Tuning a minibinder against a DUF424 domain-containing protein

A tyrosine on one of the target's helices is the landmark of this site, which also includes strands bearing methionine, isoleucine and phenylalanine side chains. The target is a DUF424 domain-containing protein from Nitrososphaerota, and the binder is a 91-residue miniprotein. Every structure and outcome here comes from prediction, not from measurement.

Target sequence: MYAARTTQYQGSLMIDICDLELIGSKLEQDSLAIDLTEAYFKQEVITQEQAGELLKKCAIANLVGDKIVGQALSMKMAKEVSVKRISGVPFLMIFKFQQK

Starting binder: MTDEEYKQKVIDVQLAAGEFVHNNKDATEDQVREFIDEAAKEAGVDASLFDESFIYLVLENVRGMDPDELKKFNAAIRIMAEIIDPKPPDN

Structure prediction before any mutation:
Amino acid sequence: MYAARTTQYQGSLMIDICDLELIGSKLEQDSLAIDLTEAYFKQEVITQEQAGELLKKCAIANLVGDKIVGQALSMKMAKEVSVKRISGVPFLMIFKFQQK
Amino acid sequence: MTDEEYKQKVIDVQLAAGEFVHNNKDATEDQVREFIDEAAKEAGVDASLFDESFIYLVLENVRGMDPDELKKFNAAIRIMAEIIDPKPPDN
Repeated sequence: MYAARTTQYQGSLMIDICDLELIGSKLEQDSLAIDLTEAYFKQEVITQEQAGELLKKCAIANLVGDKIVGQALSMKMAKEVSVKRISGVPFLMIFKFQQK
Repeated sequence: MTDEEYKQKVIDVQLAAGEFVHNNKDATEDQVREFIDEAAKEAGVDASLFDESFIYLVLENVRGMDPDELKKFNAAIRIMAEIIDPKPPDN
């Protein structure tokens, strides 16, 4: 299960998905403080299947957590080098623009 | 400077890196790193905030973007900043 938010920006679907168990966590590393708030992420609680459908449809994804980032990598949506880890938690941004 | 001002300067460097790659499509990873280091120094922000994953993100995505797509990339950077609070150096 994931906490998810969807946003439309100029006709493009943007999604923010965080592993549900991480909501409420505060991360600190290398002069960064990150607050994984319910207010930011939890517009809706979704299943792995629903997240897969959103990942297929989105133009932009912001993903936080081992489960959702692992799912996106398994779907070939991004490369591992794009994953940033903060206090052991993976963060991944994906852009799916149709180029040319 | 305030935490809000510092955060805005960090965002400014991120946006400038995207613009640099957009305008310099042949830029190497080293050239992007040098640009970011100089921009961070000028802005007074910690250059280590802009790591290999960020440089890769910009190089992989921005080179092929048209101006509309770059605006959406910049919007995503600003939105992600809502949950990330960089700490300014002690004064």

Each mutant is compared with the parent sequence, meaning the best design so far. Mutated positions always belong to the binder, and the residues they contact belong to the target.

1. The first mutant changes D to T at position 46, L to T at 49 and I to N at 84. D46 grazes target S31, L49 rests on L32, and I84 lies against I34. Predicted affinity is lower. N84 still meets I34, but the L32 contact goes, as does binder I83's backbone bond to D35. Polar replacements probably suit these greasy partners poorly.

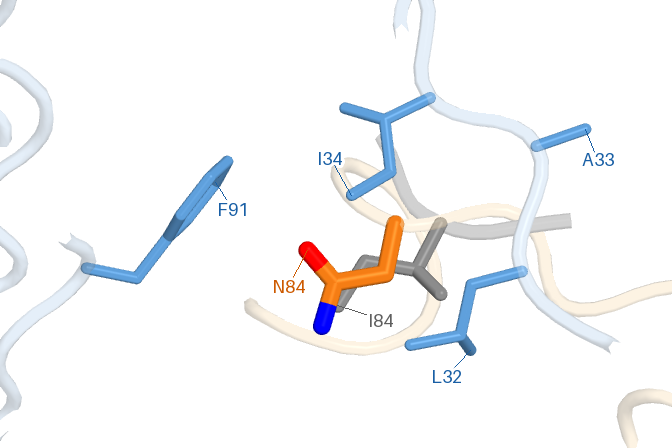
I to N at position 84 near target L32, I34 and F91, with the old side chain gray, the new one orange and target residues blue. Each close-up shows one of several predicted models, with close polar atoms joined by dashes; the description keeps to bonds found in a majority of the models.

2. Next come G to K at position 64, F to E at 73 and D to L at 85. G64 has no steady partner, F73 touches target F95, and D85 pairs its backbone with A33. The mutant scores far below the parent sequence and cannot be placed reliably. Putting a carboxylate against F95 is one plausible cause.

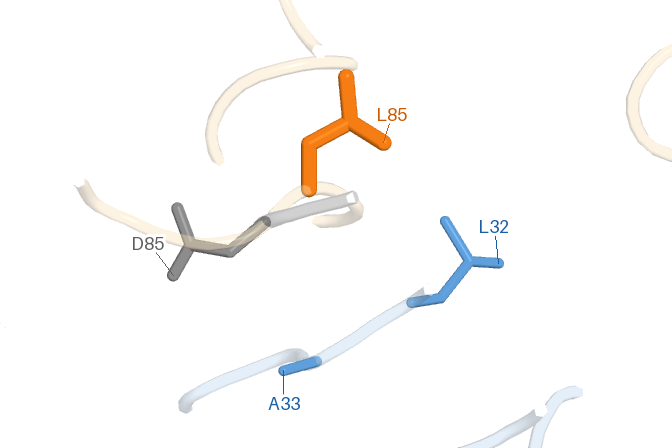
D to L at position 85, beside target L32 and A33.

3. This mutant has D to E at position 46, K to M at 72 and K to E at 87. D46 and K87 sit by target S31, while K72 hydrogen-bonds to S12 amid Y9, Q10 and F97. The combination is expected to hurt. E46 gains a bond to S31, but M72 loses the one to S12, and E87 approaches target E28, which may repel it.

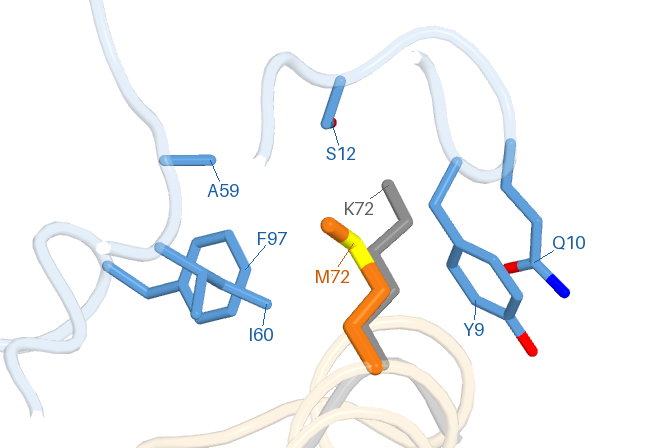
K to M at position 72, among target Y9, S12, I60 and F97.

4. Helix 4 takes K to E at position 71, I to H at 79 and I to L at 83. K71 brushes target Y9, I79 touches M14 and Y40, and I83 meets Y40, F41 and the D35 backbone. This comes out ahead in the prediction and becomes the parent sequence. H79 hydrogen-bonds to R5, D16 and Y40, while L83 adds I34 and gives up the D35 bond. Histidine likely satisfies polar groups that isoleucine cannot, though its effect is not isolated.

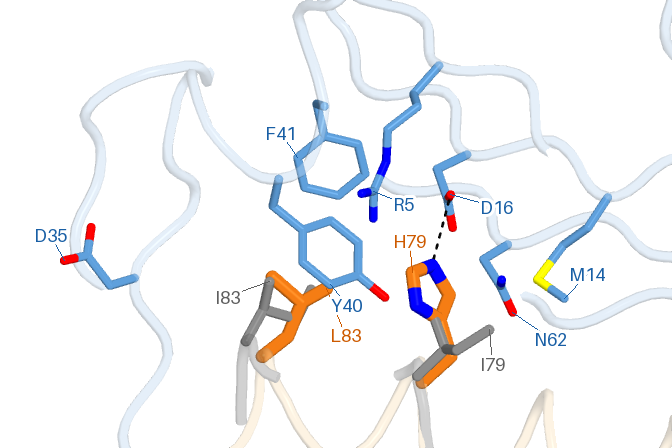
I to H at position 79 and I to L at 83, with target R5, D16, Y40 and F41.

5. Now take L to V at position 49, S to D at 53 and H to I at 79. L49 touches target L32, S53 touches S82 and K84, and H79 bonds to R5, D16 and Y40. Predicted affinity is much lower. The histidine's side-chain bonds vanish, V49 hardly reaches L32, and D53 leaves S82. Any of these losses could contribute.

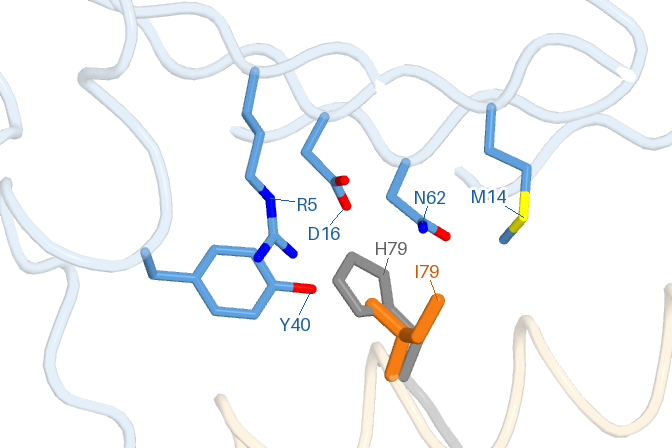
H to I at position 79, facing target R5, M14, D16 and Y40.

6. The mutations are A to I at position 76 and E to D at 82. A76 nestles against target I60 and F95, and E82 skims Y40. The pair is computed to be unfavorable. I76 adds M14 and D82 settles on Y40, but binder I77 loses M93. The extra bulk at 76 may nudge the helix outward.

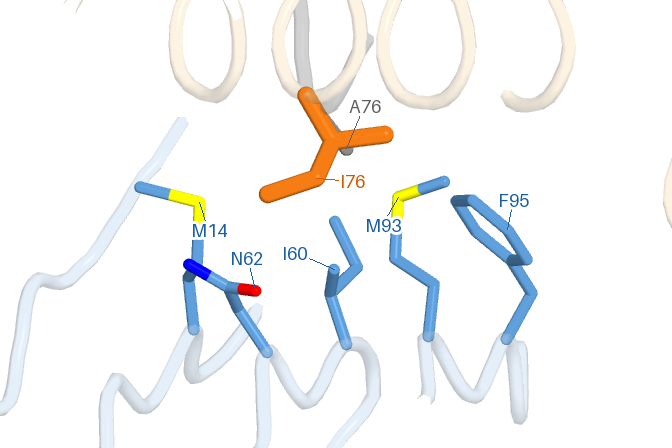
A to I at position 76, near target M14, I60, M93 and F95.

7. This one combines F to R at position 73, which faces target F95, with K to F at 87, whose backbone bonds to S31. It falls far behind in the prediction. R73 still touches F95, but the S31 bond disappears, binder L57 loses M93 and F95, and binder I77 loses M93. A charge at 73 plausibly unsettles this hydrophobic cluster.

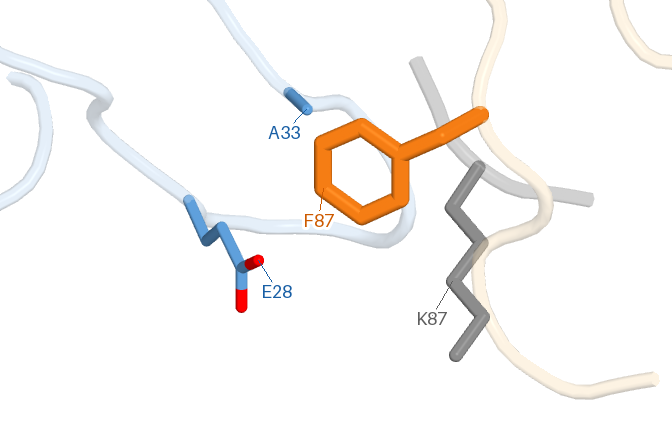
K to F at position 87 near target E28 and A33, with the old binder laid onto the new pose.

8. Consider G to T at position 64 with M to V at 80. G64 has a glancing contact with target K100, and M80 lies on N62 and M93. The pair is computed to be favorable, and both mutations join the parent sequence. T64 hydrogen-bonds to Q98, while V80 keeps methionine's partners. The gain could reflect the new bond, the more compact and rigid valine, or both.

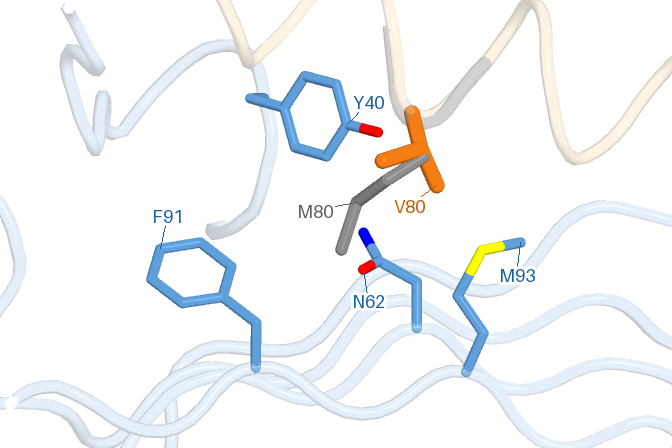
M to V at position 80, with target Y40, N62, F91 and M93.

9. The next set is L to N at position 49, N to H at 61 and V to F at 80. L49 contacts target L32, N61 contacts F95, and V80 contacts N62 and M93. It is expected to hurt badly. H61 keeps F95 and F80 adds F91, but N49 only skims L32. Lost hydrophobic contact at 49 or crowding at 80 may be responsible.

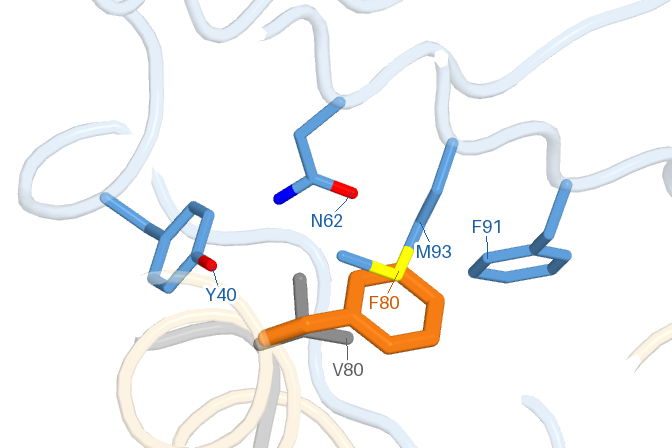
V to F at position 80, beside target N62, F91 and M93.

10. Here the changes are E to L at position 52, N to F at 61 and E to Y at 69. E52 has no lasting contact, N61 meets target F95, and E69 meets F97. Predicted affinity is far lower. No dependable binding arrangement emerges, so contacts cannot explain the drop.

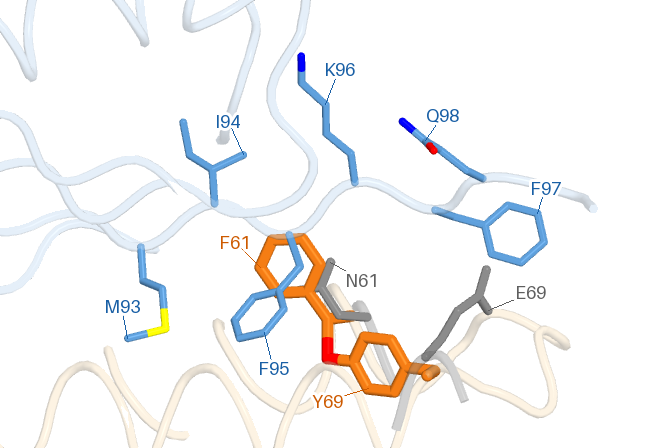
N to F at position 61 and E to Y at 69, near target F95, F97 and Q98.

11. This mutant carries V to P at position 80, L to I at 83 and D to E at 85. V80 touches target N62 and M93, L83 sits among I34, L36, Y40 and F41, and D85 pairs with A33. It is computed to be strongly unfavorable, and its placement is uncertain. Proline is the natural suspect, since it lacks the backbone NH that helix 4 would use.

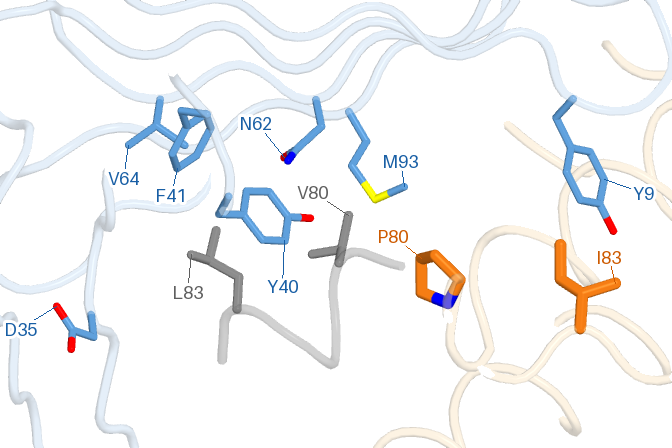
V to P at position 80 and L to I at 83, laid onto the earlier design's pose near target Y40, F41 and N62.

12. Next are N to T at position 61, beside target F95, and L to M at 83, in the pocket of I34, L36, Y40 and F41. The mutant scores below the parent sequence. Backbone bonds form to Q98 and D35, yet M83 trades L36 for F91, and binder H79 no longer lies snugly on Y40. Pocket fit may matter more than added bonds.

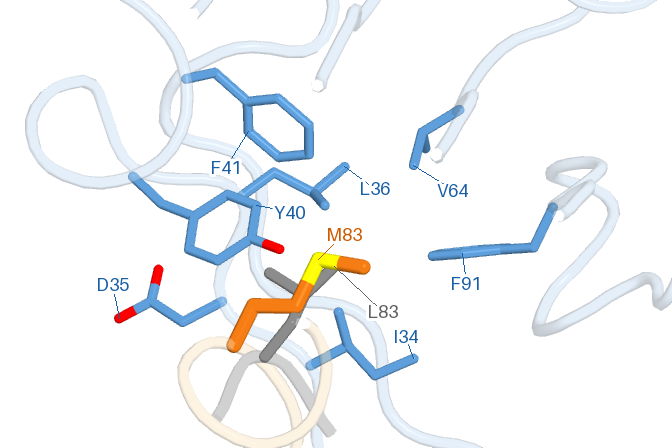
L to M at position 83, among target I34, L36, Y40, F41 and F91.

13. Take L to V at position 57, M to R at 65 and K to T at 72. L57 and M65 together cover target M93, F95 and F97, while K72 bonds to Q10 and S12. The prediction puts this far behind. V57 loses M93, R65 loses F95, T72 lacks lysine's bonds, and binder H79 loosens from Y40. Thinner hydrophobic coverage is a likely contributor.

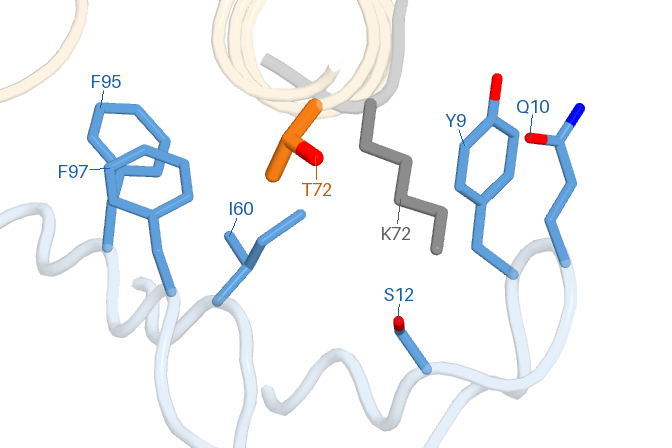
K to T at position 72, with target Q10, S12, I60 and F97.

14. Helix 4 now gets E to T at position 71, H to F at 79 and V to F at 80. E71 bonds to target Q10, H79 bonds to R5, D16 and Y40, and V80 meets N62 and M93. Predicted affinity is lower. Both new rings reach M14, but the side-chain bonds at 71 and 79 are gone. Extra nonpolar contact apparently does not compensate.

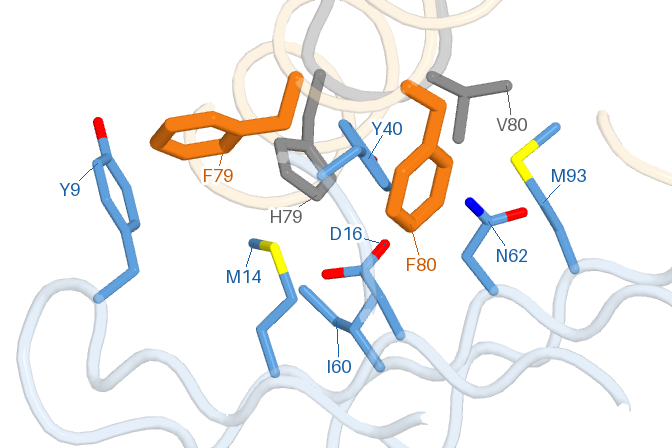
H to F at position 79 and V to F at 80, near target M14, D16, Y40 and M93.

15. The mutations are D to S at position 51, Y to G at 56 and M to W at 65. D51 forms a salt bridge with target K84, Y56 covers V81 and S82, and M65 touches F95 and F97. These are expected to hurt greatly. W65 keeps its partners and binder E60 pairs with target K79, but the K84 bridge and tyrosine contacts disappear. Glycine may also destabilize helix 3.

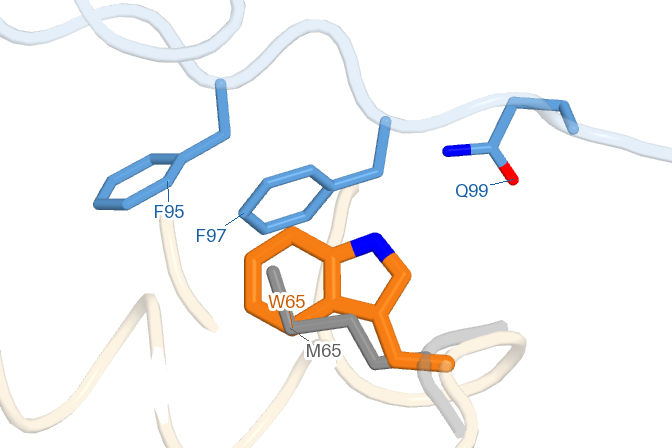
M to W at position 65, beside target F95, F97 and Q99.

16. This mutant has K to T at position 72, D to E at 85 and P to V at 86. K72 bonds to target Q10 and S12, D85 pairs with A33, and P86 grazes S31 and L32. Predicted affinity is essentially unchanged, and the parent sequence stays. T72 loses those bonds, E85 keeps the backbone pairing, and V86 rests on L32. Either lysine's bonds are dispensable or new contacts offset them, which points toward positions 57 and 65 in mutant 13.

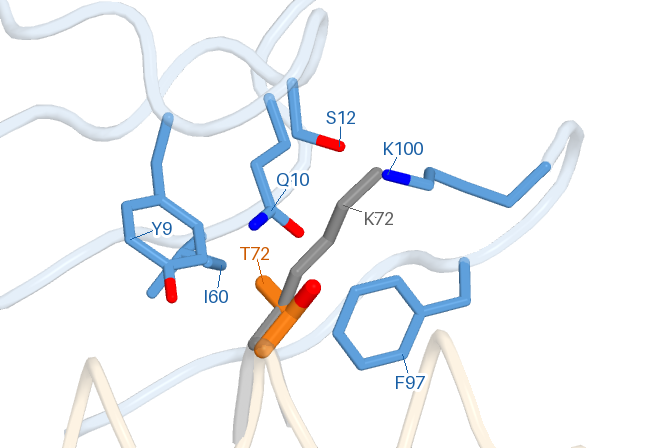
K to T at position 72, among target Y9, Q10, S12, I60 and F97.

17. Now come S to G at position 53, L to W at 57 and E to T at 71. S53 touches target S82 and K84, L57 touches M93 and F95, and E71 bonds to Q10. The result scores far below the parent sequence. W57 bonds to the M93 backbone, but G53 loses contact, the Q10 bond goes, and binder H79 slips from Y40. Tryptophan's bulk may shift the whole binder.

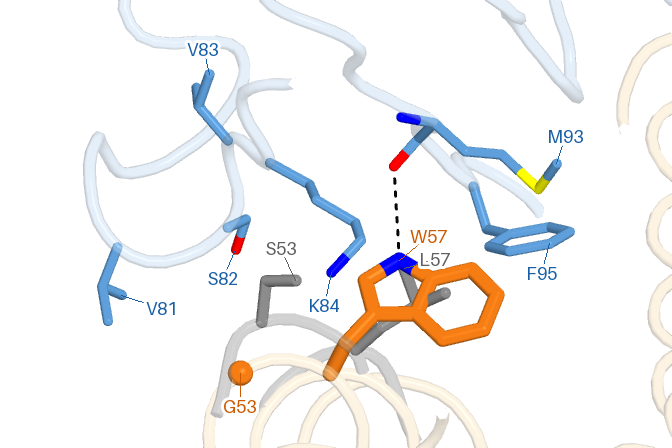
S to G at position 53 and L to W at 57, with target S82, K84, M93 and F95.

18. Consider L to A at position 49, E to K at 60 and K to Y at 87. L49 lies on target L32, E60 brushes Q98, and K87 pairs with the S31 backbone. This comes out behind in the prediction. A49 leaves L32, Y87 has no steady partner, and binder L83 and I84 both lose I34. That end of the interface seems to loosen.

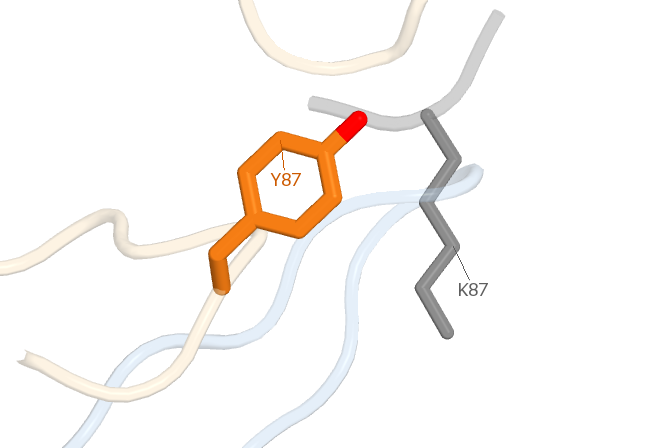
K to Y at position 87, with the old binder laid onto the new pose and no target residue close enough to draw.

19. This pair is H to F at position 22, which has no stable target contact, and E to D at 69, which touches target F97. It scores about level with the parent sequence and is not kept. F22 stays out of contact. D69 gains a salt bridge to K100 while binder M65 loses F95, and these may cancel.

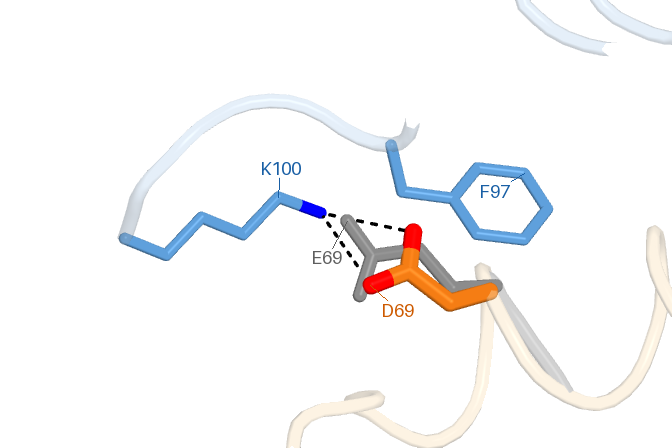
E to D at position 69, beside target F97 and K100.

The best design is mutant 8, whose predicted affinity is much higher than the starting binder's and whose interface is modelled with confidence. It carries G to T at position 64, K to E at 71, I to H at 79, M to V at 80 and I to L at 83.

Final binder: MTDEEYKQKVIDVQLAAGEFVHNNKDATEDQVREFIDEAAKEAGVDASLFDESFIYLVLENVRTMDPDELEKFNAAIRHVAELIDPKPPDN

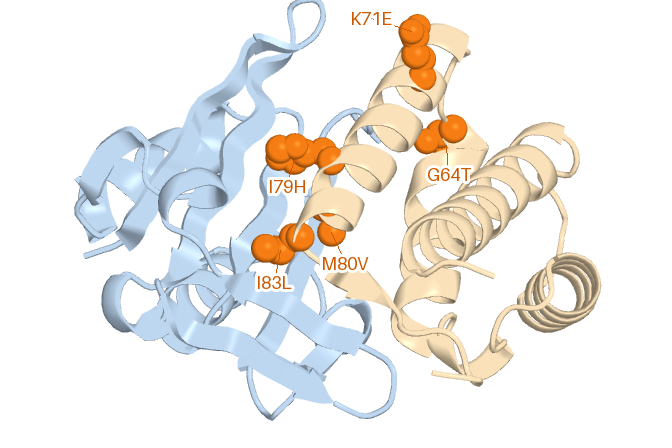
The final complex, with the target pale blue, the binder pale orange and side chains that differ from the start as orange spheres.

So what does this target want? The mutations came in groups, so preferences at single positions are inferences. The predictions favor a hydrophobic center, with binder L57, M65, F73, A76 and I77 covering target I60, M93, F95 and F97. Around target Y40, they favor histidine at binder position 79 to reach R5 and D16, and leucine at 83 to fill the neighboring pocket, with a compact valine at 80.

At the edges, they favor keeping binder L49 on target L32, an acid at 51 opposite target K84, and S53 and Y56 against target S82. Polar side chains at 64 and 71 can reach target Q98 and Q10, while the backbones of 85 and 87 pair with target A33 and S31.

Designs fare worse in the predictions when they include a charge at 73, extra bulk at 57, 76 or 80, a smaller or polar residue at 49, or a new glycine or proline in the contacting helices. Added contacts tend not to help when they come at the expense of existing hydrophobic fit.